Reading a nanobody interface with a DUF1801 protein

The target is a DUF1801 domain-containing protein, or possibly one domain of it, from the Bacteroidota/Chlorobiota group.

Target sequence: MNYSKAVSDYINFAPSDQFEILETLRKLIHTNVKNVSEAIKWNMPVFSNPKNFCYLQSTKNHVTLGFYNPERINDSANLLEGTGKVMKHVKIKSKDEINTELFSKWLKIVSS

Starting nanobody: EVQLVESGGGLVQAGGSLRLSCVASGIDGLDGPTAWYRQPPGNERDWVATIIDDFRGYADSVKGRFTVSRDNAKNTLYLQMNSLEPEDTATYYCWDEDYEIWGQGTLVTVSS

A model of the two together, with the target as the first chain:
């Protein structure tokens, strides 16, 4: 996995209750998408292959997992939030809210 | 046909305020990530502020002094700049992530 120091530092400086969430999501991204590049953009991790396909954001109360091109996702349960045309996200407050199977499918769809 | 046009720059005394505007045309709106950058004379372009859905991020040098906002009805991104210092002198650019386009820039000069 091509982990950048900048993203590792971001995760290490996040609130301690978000560290495991961020590490789990970062691993999920690299596991489900080949040749992932990481960068800090706008003070948050952005992931690309070669175009940006998702981002992570540490906020005061939750972690955001954001997706580019959400129109490609069949979100029958209406879990994606945001008013954006080209980006939508989910908010994650604890590790047990990480739907590994669903997020793996979404990550593969938006990165292809 | 897709354009971003910045305005509102000018000469202002240190401690003063300006509001910059970035009007988008030829697109449905500023729904995705949009940002302000600035290029001080003789230097590289630096990130200033970003708005993504309900997230707003700022470079450390402008936190507490600058505020980014968006009016979706007018397809306009704003940068409110308060407590301006000579170091804020730069050409300010608007950036749209969806279309990967820059505006032409608006010059801000802060005099002592």
């Amino acid at each position: 996995m091509n982990y950048s120091k900048a993203v590792s530092d971001y995760i290490n400086f996040a609130p301690s209750d978000q560290f495991e969430i961020l590490e789990t999501l970062r691993k999920l991204i690299h596991t489900n998408v080949k040749n992932v590049s990481e960068a800090i953009k706008w003070n948050m991790p952005v992931f690309s292959n070669p175009k940006n396909f998702c981002y992570l954001q540490s906020t005061k109360n939750h972690v955001t997992l954001g997706f580019y091109n959400p129109e490609r996702i069949n979100d029958s349960a209406n879990l994606l939030e945001g008013t954006g045309k080209v980006m939508k996200h989910v908010k994650i407050k604890s590790k047990d809210e990480i739907n590994t199977e669903l997020f793996s499918k979404w990550l593969k769809i938006v990165s292809s | 046909e897709v354009q971003l046009v910045e305005s509102g720059g000018g000469l202002v005394q240190a401690g003063g305020s300006l509001r910059l505007s970035c009007v988008a045309s030829g697109i449905d709106g500023l729904d995705g990530p949009t940002a302000w950058y600035r290029q001080p004379p003789g230097n590289e372009r630096d990130w200033v502020a970003t708005i993504i859905d309900d997230f707003r991020g700022y470079a450390d040098s402008v936190k507490g002094r600058f505020t980014v906002s968006r009016d979706n009805a007018k397809n306009t991104l704003y940068l409110q700049m308060n407590s301006l210092e000579p170091e804020d002198t730069a050409t300010y650019y608007c950036w749209d992530e969806d279309y990967e386009i820059w505006g032409q820039g608006t010059l801000v000069t802060v005099s002592s």

The site combines a loop carrying target W42 and N43, strand residues including M44, Q57, Y68 and M87, and a second loop around G84 to V86. All three nanobody CDRs contribute, along with framework Y37 and W47. Numbering is sequential along each chain, rather than by an antibody scheme.

The structures and the changes in binding are all computed, not measured. Mutations are always in the nanobody, and each mutant is compared with the baseline, the best design so far.

1. Problem: In CDR2, F55 rests against target Q57, while G57 has no lasting contact. Is F55Y+G57N predicted to bind more weakly or more strongly than the baseline? Solution: More weakly, most likely. Nanobody Y55 adds a hydrogen bond to target Q57, and N57 bonds to the backbone of target W42. These added bonds do not explain the loss, and the starting design remains the baseline.

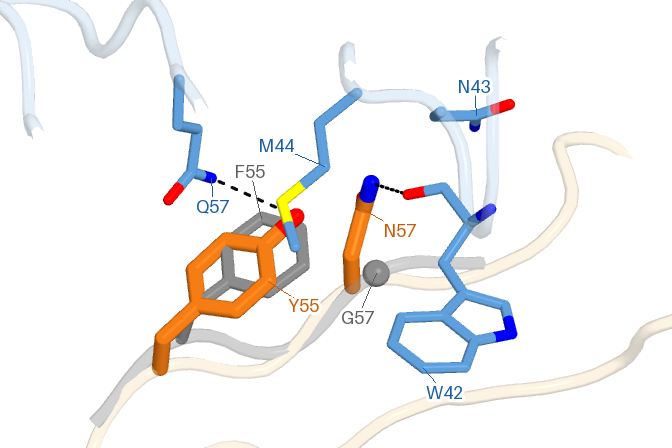
F55Y+G57N near target W42 and Q57, with old side chains gray, new ones orange and target residues blue. These views use one predicted model apiece and draw its polar contacts as dashes; the text follows the consensus of the predictions, so the two can differ.

2. Problem: A35 in CDR1 grazes target W42; in CDR3, D98 lies against target V86 and E100 has no stable partner. Label A35L+D98N+E100S as a predicted gain, loss or neutral change in binding. Solution: Loss. No reliable binding arrangement emerges. Leucine might crowd the tryptophan, but the mutant also gives up negative charge, so the cause is unresolved.

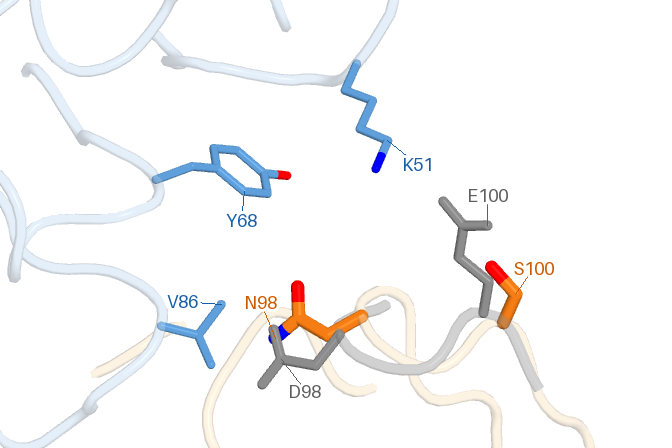
D98N and E100S with target K51, Y68 and V86.

3. Problem: L30 in CDR1 has no regular contact, and F55 leans on target Q57. Would L30E+F55Y be a stronger or weaker candidate for binding? Solution: Much weaker, the prediction suggests. The nanobody cannot be placed with confidence. A charge replacing leucine could disturb CDR1, though no contacts are available to support this.

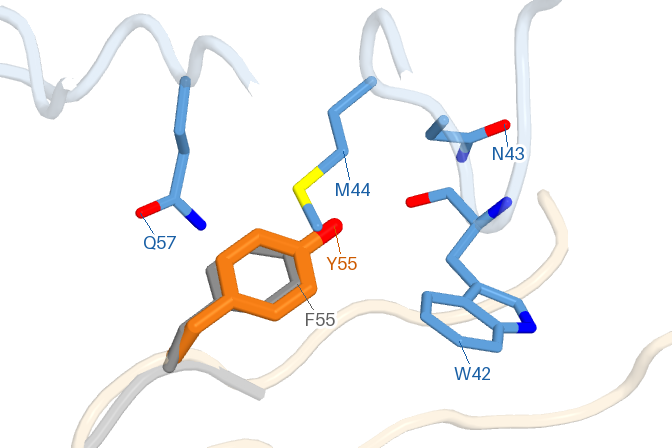
F55Y overlaid on the baseline pose, near target M44 and Q57.

4. Problem: Neither T34 in CDR1 nor G57 in CDR2 holds a contact. Predict the consequence of T34V+G57N for target engagement. Solution: Stronger engagement is predicted, and this becomes the baseline. N57 hydrogen-bonds to target Q57 and the W42 backbone, a job suited to an amide that both donates and accepts. Nanobody D53 gains a bond to target Y55, and P33 meets target Y68. V34 stays off the target but could shape its loop. Since G57N also appears in mutant 1, it cannot take sole credit.

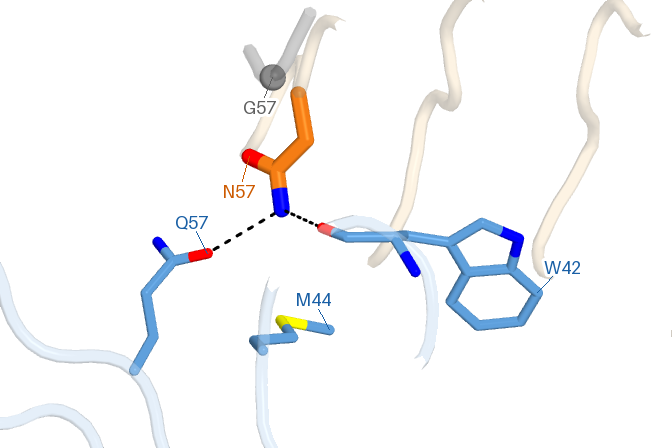
G57N with target W42, M44 and Q57.

5. Problem: In CDR1, D31 sits against target V86 and G32 brushes it; I52 in CDR2 nestles among target W42, M44 and M87. Good or bad for predicted binding: D31E+G32R+I52F? Solution: Very bad. R32 meets target V86, E31 only skims target K85, and F52 additionally reaches target Y55. However, nanobody Y37 and T50 lose their hydrogen bonds to target W42, perhaps because the added bulk alters the fit around that ring.

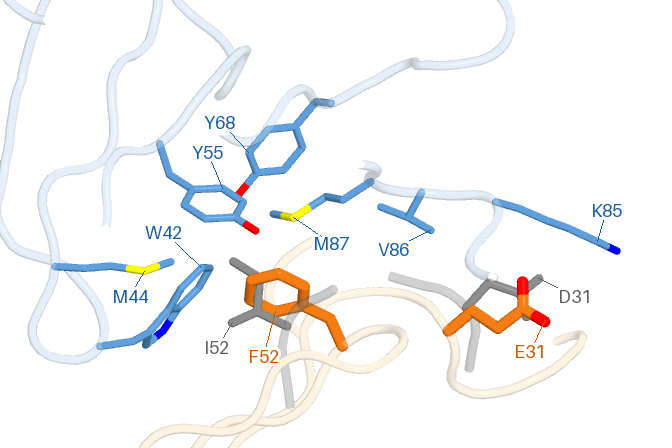
I52F and D31E with target W42, M44, K85 and M87.

6. Problem: D31 contacts target V86, and I52 occupies the hydrophobic patch of target W42, M44 and M87. Is D31F+I52M expected to bind more weakly or more strongly? Solution: More weakly. F31 moves to target K85, while M52 keeps the patch and extends to target Y55, which nanobody D53 no longer lies against. A new salt bridge from nanobody E100 to target K51 does not compensate. Flexible methionine may fit less snugly than branched isoleucine.

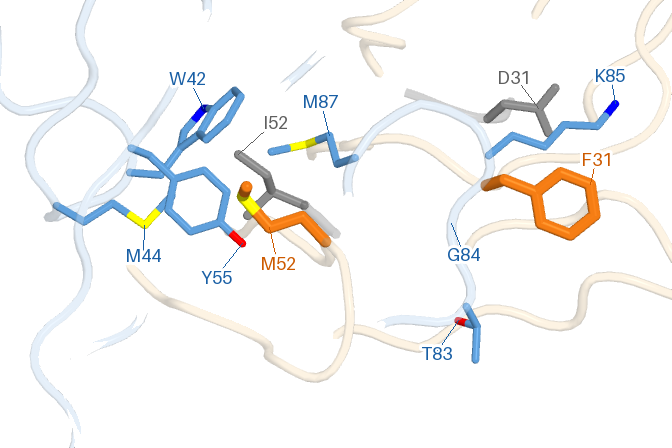
I52M and D31F with target W42, Y55, K85 and M87.

7. Problem: I52 touches target W42, M44 and M87. Its neighbor D53 hydrogen-bonds to target Y55 and H89 and lies along M87 and K88. Label I52V+D53E as a predicted gain, loss or neutral change. Solution: A large loss, with no dependable model of the complex. Both mutations preserve chemistry but change length by one carbon, suggesting that reach matters at one or both positions.

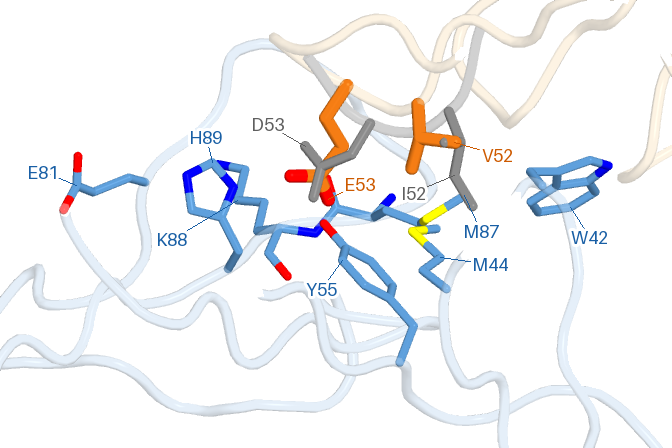
D53E and I52V with target M44, Y55, M87 and H89.

8. Problem: A35 lightly touches target W42, and N57 bonds to that residue's backbone and to target Q57. Would A35V+N57G be a stronger or weaker binding candidate? Solution: Far weaker, as modelled. V35 presses on target W42, but glycine has no side chain to maintain the bonds of N57. Nanobody T50 and D53 also lose hydrogen bonds, to target W42 and Y55 respectively. The missing amide and crowding by valine are both plausible causes.

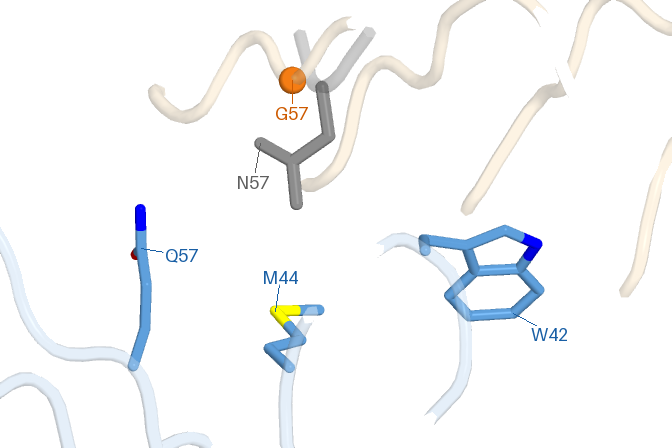
N57G with target W42, M44 and Q57.

9. Problem: D31 meets target V86, I52 fills the patch beside target W42, and the backbone of Y58 in CDR2 bonds to target N43. Predict how D31Q+I52R+Y58L affects engagement. Solution: Much weaker engagement is expected, and the nanobody's placement is uncertain. Burying arginine among tryptophan and methionines would be costly, making I52R a reasonable but unproven suspect.

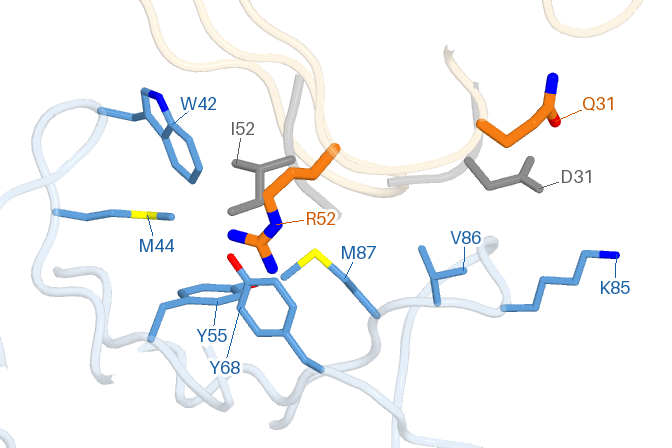
I52R and D31Q overlaid on the baseline pose, near target W42, M44, V86 and M87.

10. Problem: D31 adjoins target V86, while E97 in CDR3 lies against target W42 and hydrogen-bonds to target N52. Good or bad for computed binding: D31W+E97N? Solution: Very bad. W31 hardly reaches target V86. N97 stays against target W42 but loses the bond to N52, probably because it is shorter and uncharged. CDR2 also gives up packing against target Y55, T64 and G82.

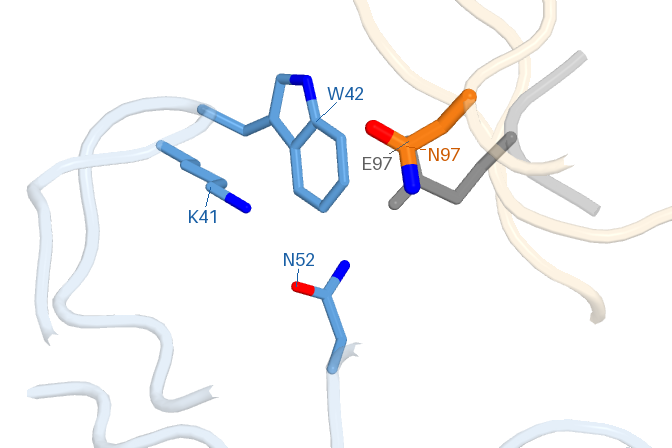
E97N with target K41, W42 and N52.

11. Problem: F55 now sits against target Y55, T64 and H89, and N57 bonds to target Q57 and the W42 backbone. Is F55L+N57V predicted to bind more weakly or more strongly? Solution: More weakly. L55 touches target Y55 and Q57 but leaves T64 and H89, while V57 only brushes its old partners. Valine's side chain cannot hydrogen-bond, which likely suits this polar spot poorly.

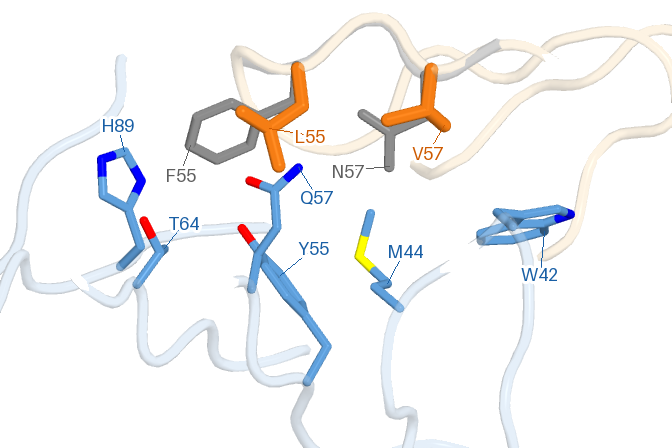
F55L+N57V with target W42, Y55, Q57, T64 and H89.

12. Problem: D53 bonds to target Y55 and H89, F55 covers those residues and T64, and the Y58 backbone bonds to target N43. Label D53L+F55G+Y58N as a predicted gain, loss or neutral change. Solution: A large loss. N58 preserves the backbone bond, but L53 offers only packing, against target M87, K88 and H89, and G55 loses contact. Nanobody D54 also lets go of target G82 and the T83 backbone. Removing both carboxylate and ring probably loosens the CDR2 tip.

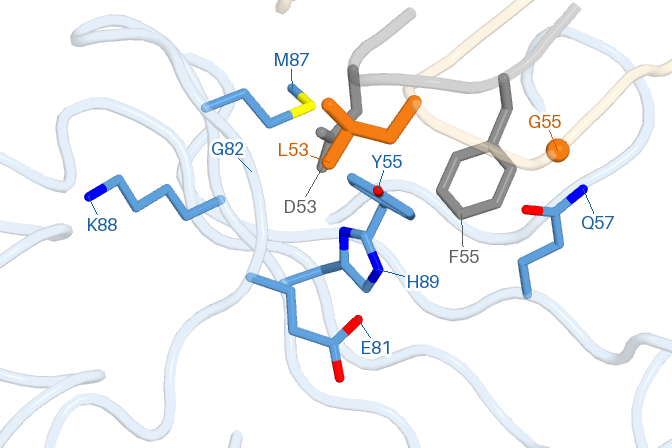
D53L and F55G with target Y55, M87, K88 and H89.

13. Problem: D31 contacts target V86, G32 skims it, and T50 in CDR2 both touches and hydrogen-bonds to target W42. Would D31N+G32K+T50S be a stronger or weaker binding candidate? Solution: Weaker, according to the prediction. N31 and K32 both meet target V86, while S50 stays against target W42 without the bond. The loss could reflect threonine's missing methyl group or the more positive charge near target K85.

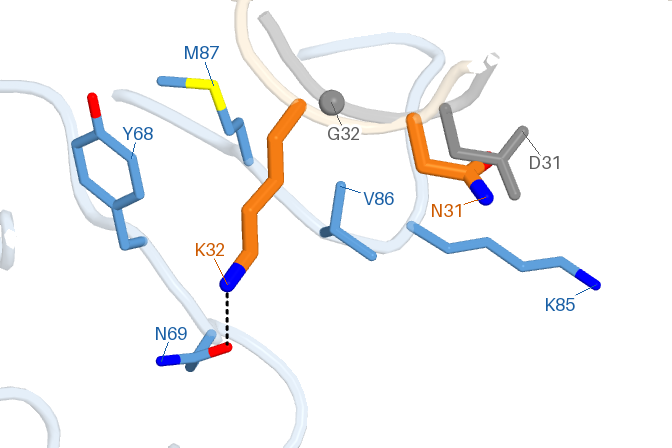
G32K and D31N with target K85, V86 and M87.

14. Problem: F55 contacts target Y55, T64 and H89; N57 bonds to target Q57 and the W42 backbone; the Y58 backbone bonds to target N43. Predict how F55H+N57W+Y58H affects engagement. Solution: Far weaker engagement is predicted. H55 bonds to target H89, and W57 spreads over target M44 and Y55 while still bonding to Q57. Yet H58 loses target N43, and neither W57 nor nanobody Y37 bonds to target W42. The bulky tryptophan may push the nanobody off that target loop.

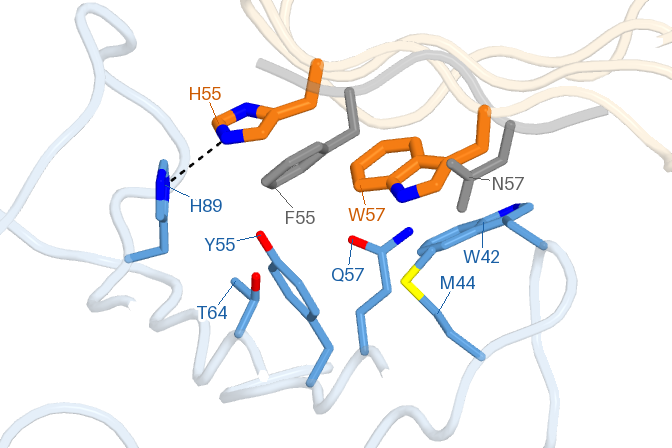
N57W and F55H with target W42, M44, Q57 and H89.

15. Problem: A35 grazes target W42, and T50 rests on it with a hydrogen bond. Good or bad for modelled binding: A35I+T50Y? Solution: Very bad. Both new side chains touch target W42, and Y50 bonds to target Y68, but the nanobody shifts, taking P33 away from both target rings. The larger residues seem to occupy room that target W42 needs.

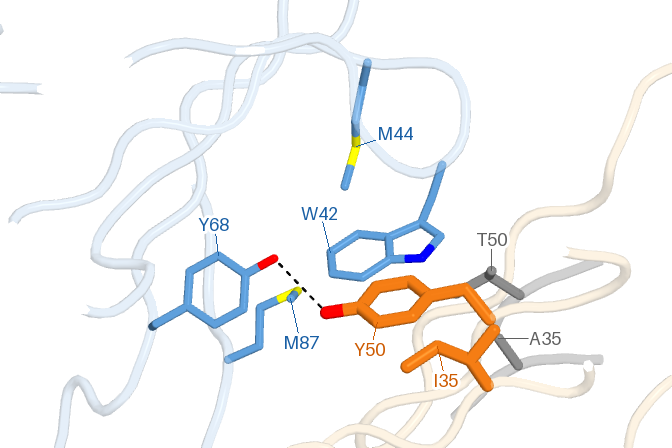
T50Y+A35I with target W42, M44, Y68 and M87.

16. Problem: D31 lies beside target V86, and E97 contacts target W42 and bonds to target N52. Is D31H+E97K expected to bind more weakly or more strongly? Solution: Much more weakly, with no trustworthy placement. Reversing the charge at position 97 may bring repulsion from nearby target K41, although the effect of D31H cannot be separated out.

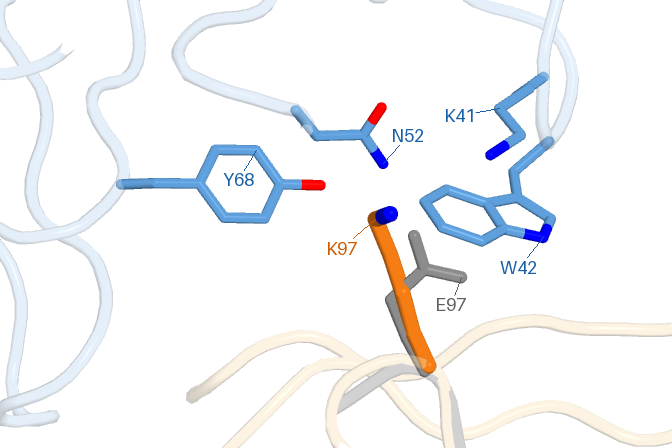
E97K overlaid on the baseline pose, near target K41, W42 and N52.

17. Problem: F55 rests on target Y55, T64 and H89, while R56, also in CDR2, has no lasting partner. Label F55Y+R56E as a predicted gain, loss or neutral change. Solution: Gain, and both mutations join the baseline. The new tyrosine touches and hydrogen-bonds to target T64, and nanobody D54 settles against target H89. E56 makes no steady contact, though its charge may suit a lysine-rich target. F55Y also appears in mutants 1 and 3, where the baseline ring faces target Q57, so its value may depend on loop position or accompanying mutations.

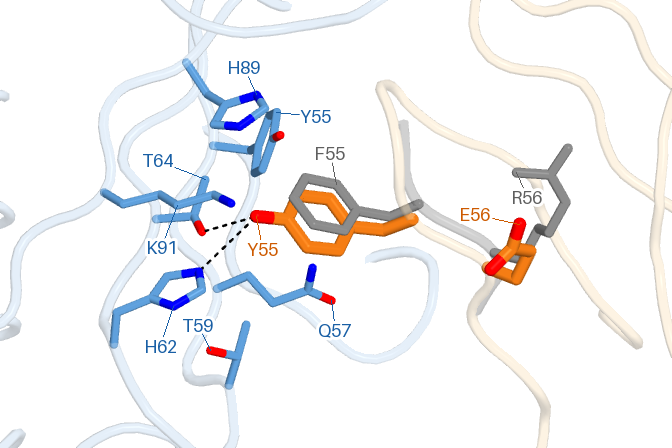
F55Y+R56E with target Y55, T64, H89 and K91.

18. Problem: A59 in CDR2 brushes target N43. E97 now forms a salt bridge with target K41, besides touching W42 and bonding to N52. Would A59S+E97Y be a stronger or weaker binding candidate? Solution: Far weaker, the model indicates. S59 has no steady contact, and Y97 lies against target W42 and M87 without the salt bridge or hydrogen bond. Nanobody D54 also releases target T83. Aromatic packing is apparently a poor substitute for glutamate's polar interactions.

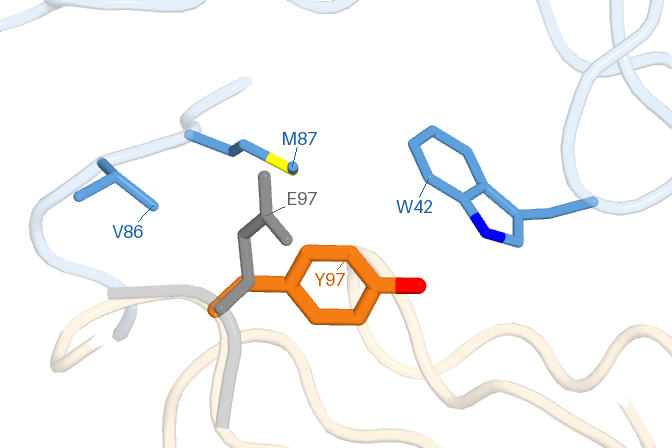
E97Y with target W42, V86 and M87, the baseline nanobody overlaid on the new pose.

19. Problem: In CDR1, D28 now has no stable contact and P33 touches target W42, Y68 and M87; D98 in CDR3 skims target V86. Predict how D28S+P33V+D98R affects engagement. Solution: Stronger engagement is predicted, and all three mutations are kept. V33 retains target W42 and Y68, while S28 and R98 add no contacts. Nanobody W95 now meets target W42, I52 reaches target Y55, and E97 bonds to target Y68, although the E97 salt bridge and T50 hydrogen bond disappear. Replacing rigid proline may let the loops resettle, but no mutation is isolated.

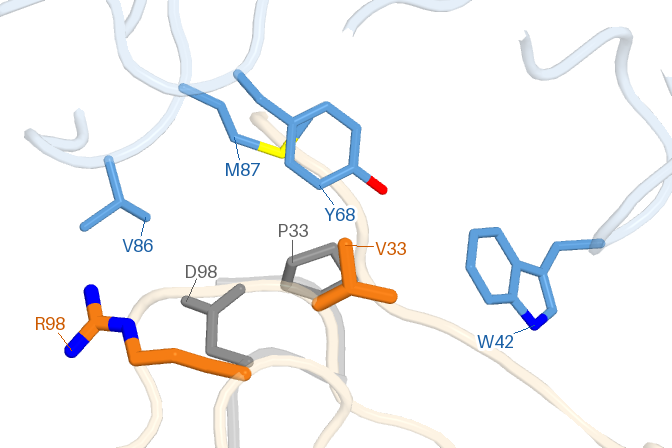
P33V and D98R with target W42, Y68, V86 and M87.

The best design overall is mutant 19, carrying D28S+P33V+T34V+F55Y+R56E+G57N+D98R. It has a confidently modelled interface and is predicted to bind far better than the start.

Final nanobody: EVQLVESGGGLVQAGGSLRLSCVASGISGLDGVVAWYRQPPGNERDWVATIIDDYENYADSVKGRFTVSRDNAKNTLYLQMNSLEPEDTATYYCWDERYEIWGQGTLVTVSS

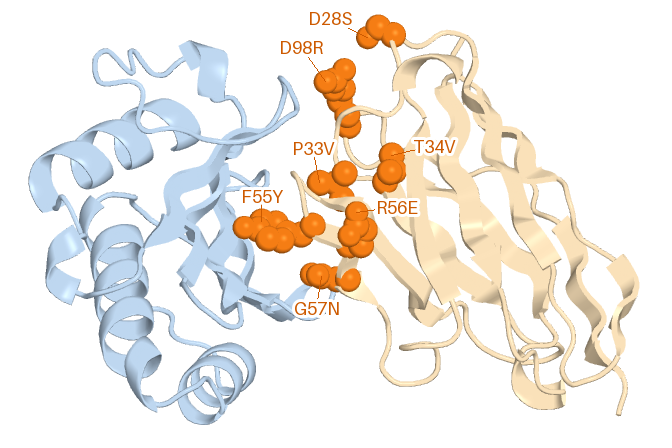
The final complex, with the target pale blue, the nanobody pale orange and side chains that differ from the start as orange spheres.

What does this target want? Because every mutant combines mutations, single-position preferences are inferences. The predictions favor enclosing target W42 with nanobody V33, Y37, W47, T50 and W95, leaving a small alanine at 35, and fitting isoleucine at 52 against target W42, M44, Y55 and M87.

Around that hydrophobic core, they favor polar groups of suitable reach: D53 for target Y55 and H89, D54 for target T83, N57 for target Q57 and the W42 backbone, and E97 for target N52 and Y68. In this setting, tyrosine at nanobody position 55 suits target T64, the Y58 backbone holds target N43, and D31 stays beside target V86.

The predictions argue against extra bulk at 35, 50 or 52, a charge at 52, replacing the acids at 31, 53 or 97, and giving up the amide at 57. Added contacts alone are a poor guide, since larger side chains often gain them while the surrounding fit suffers.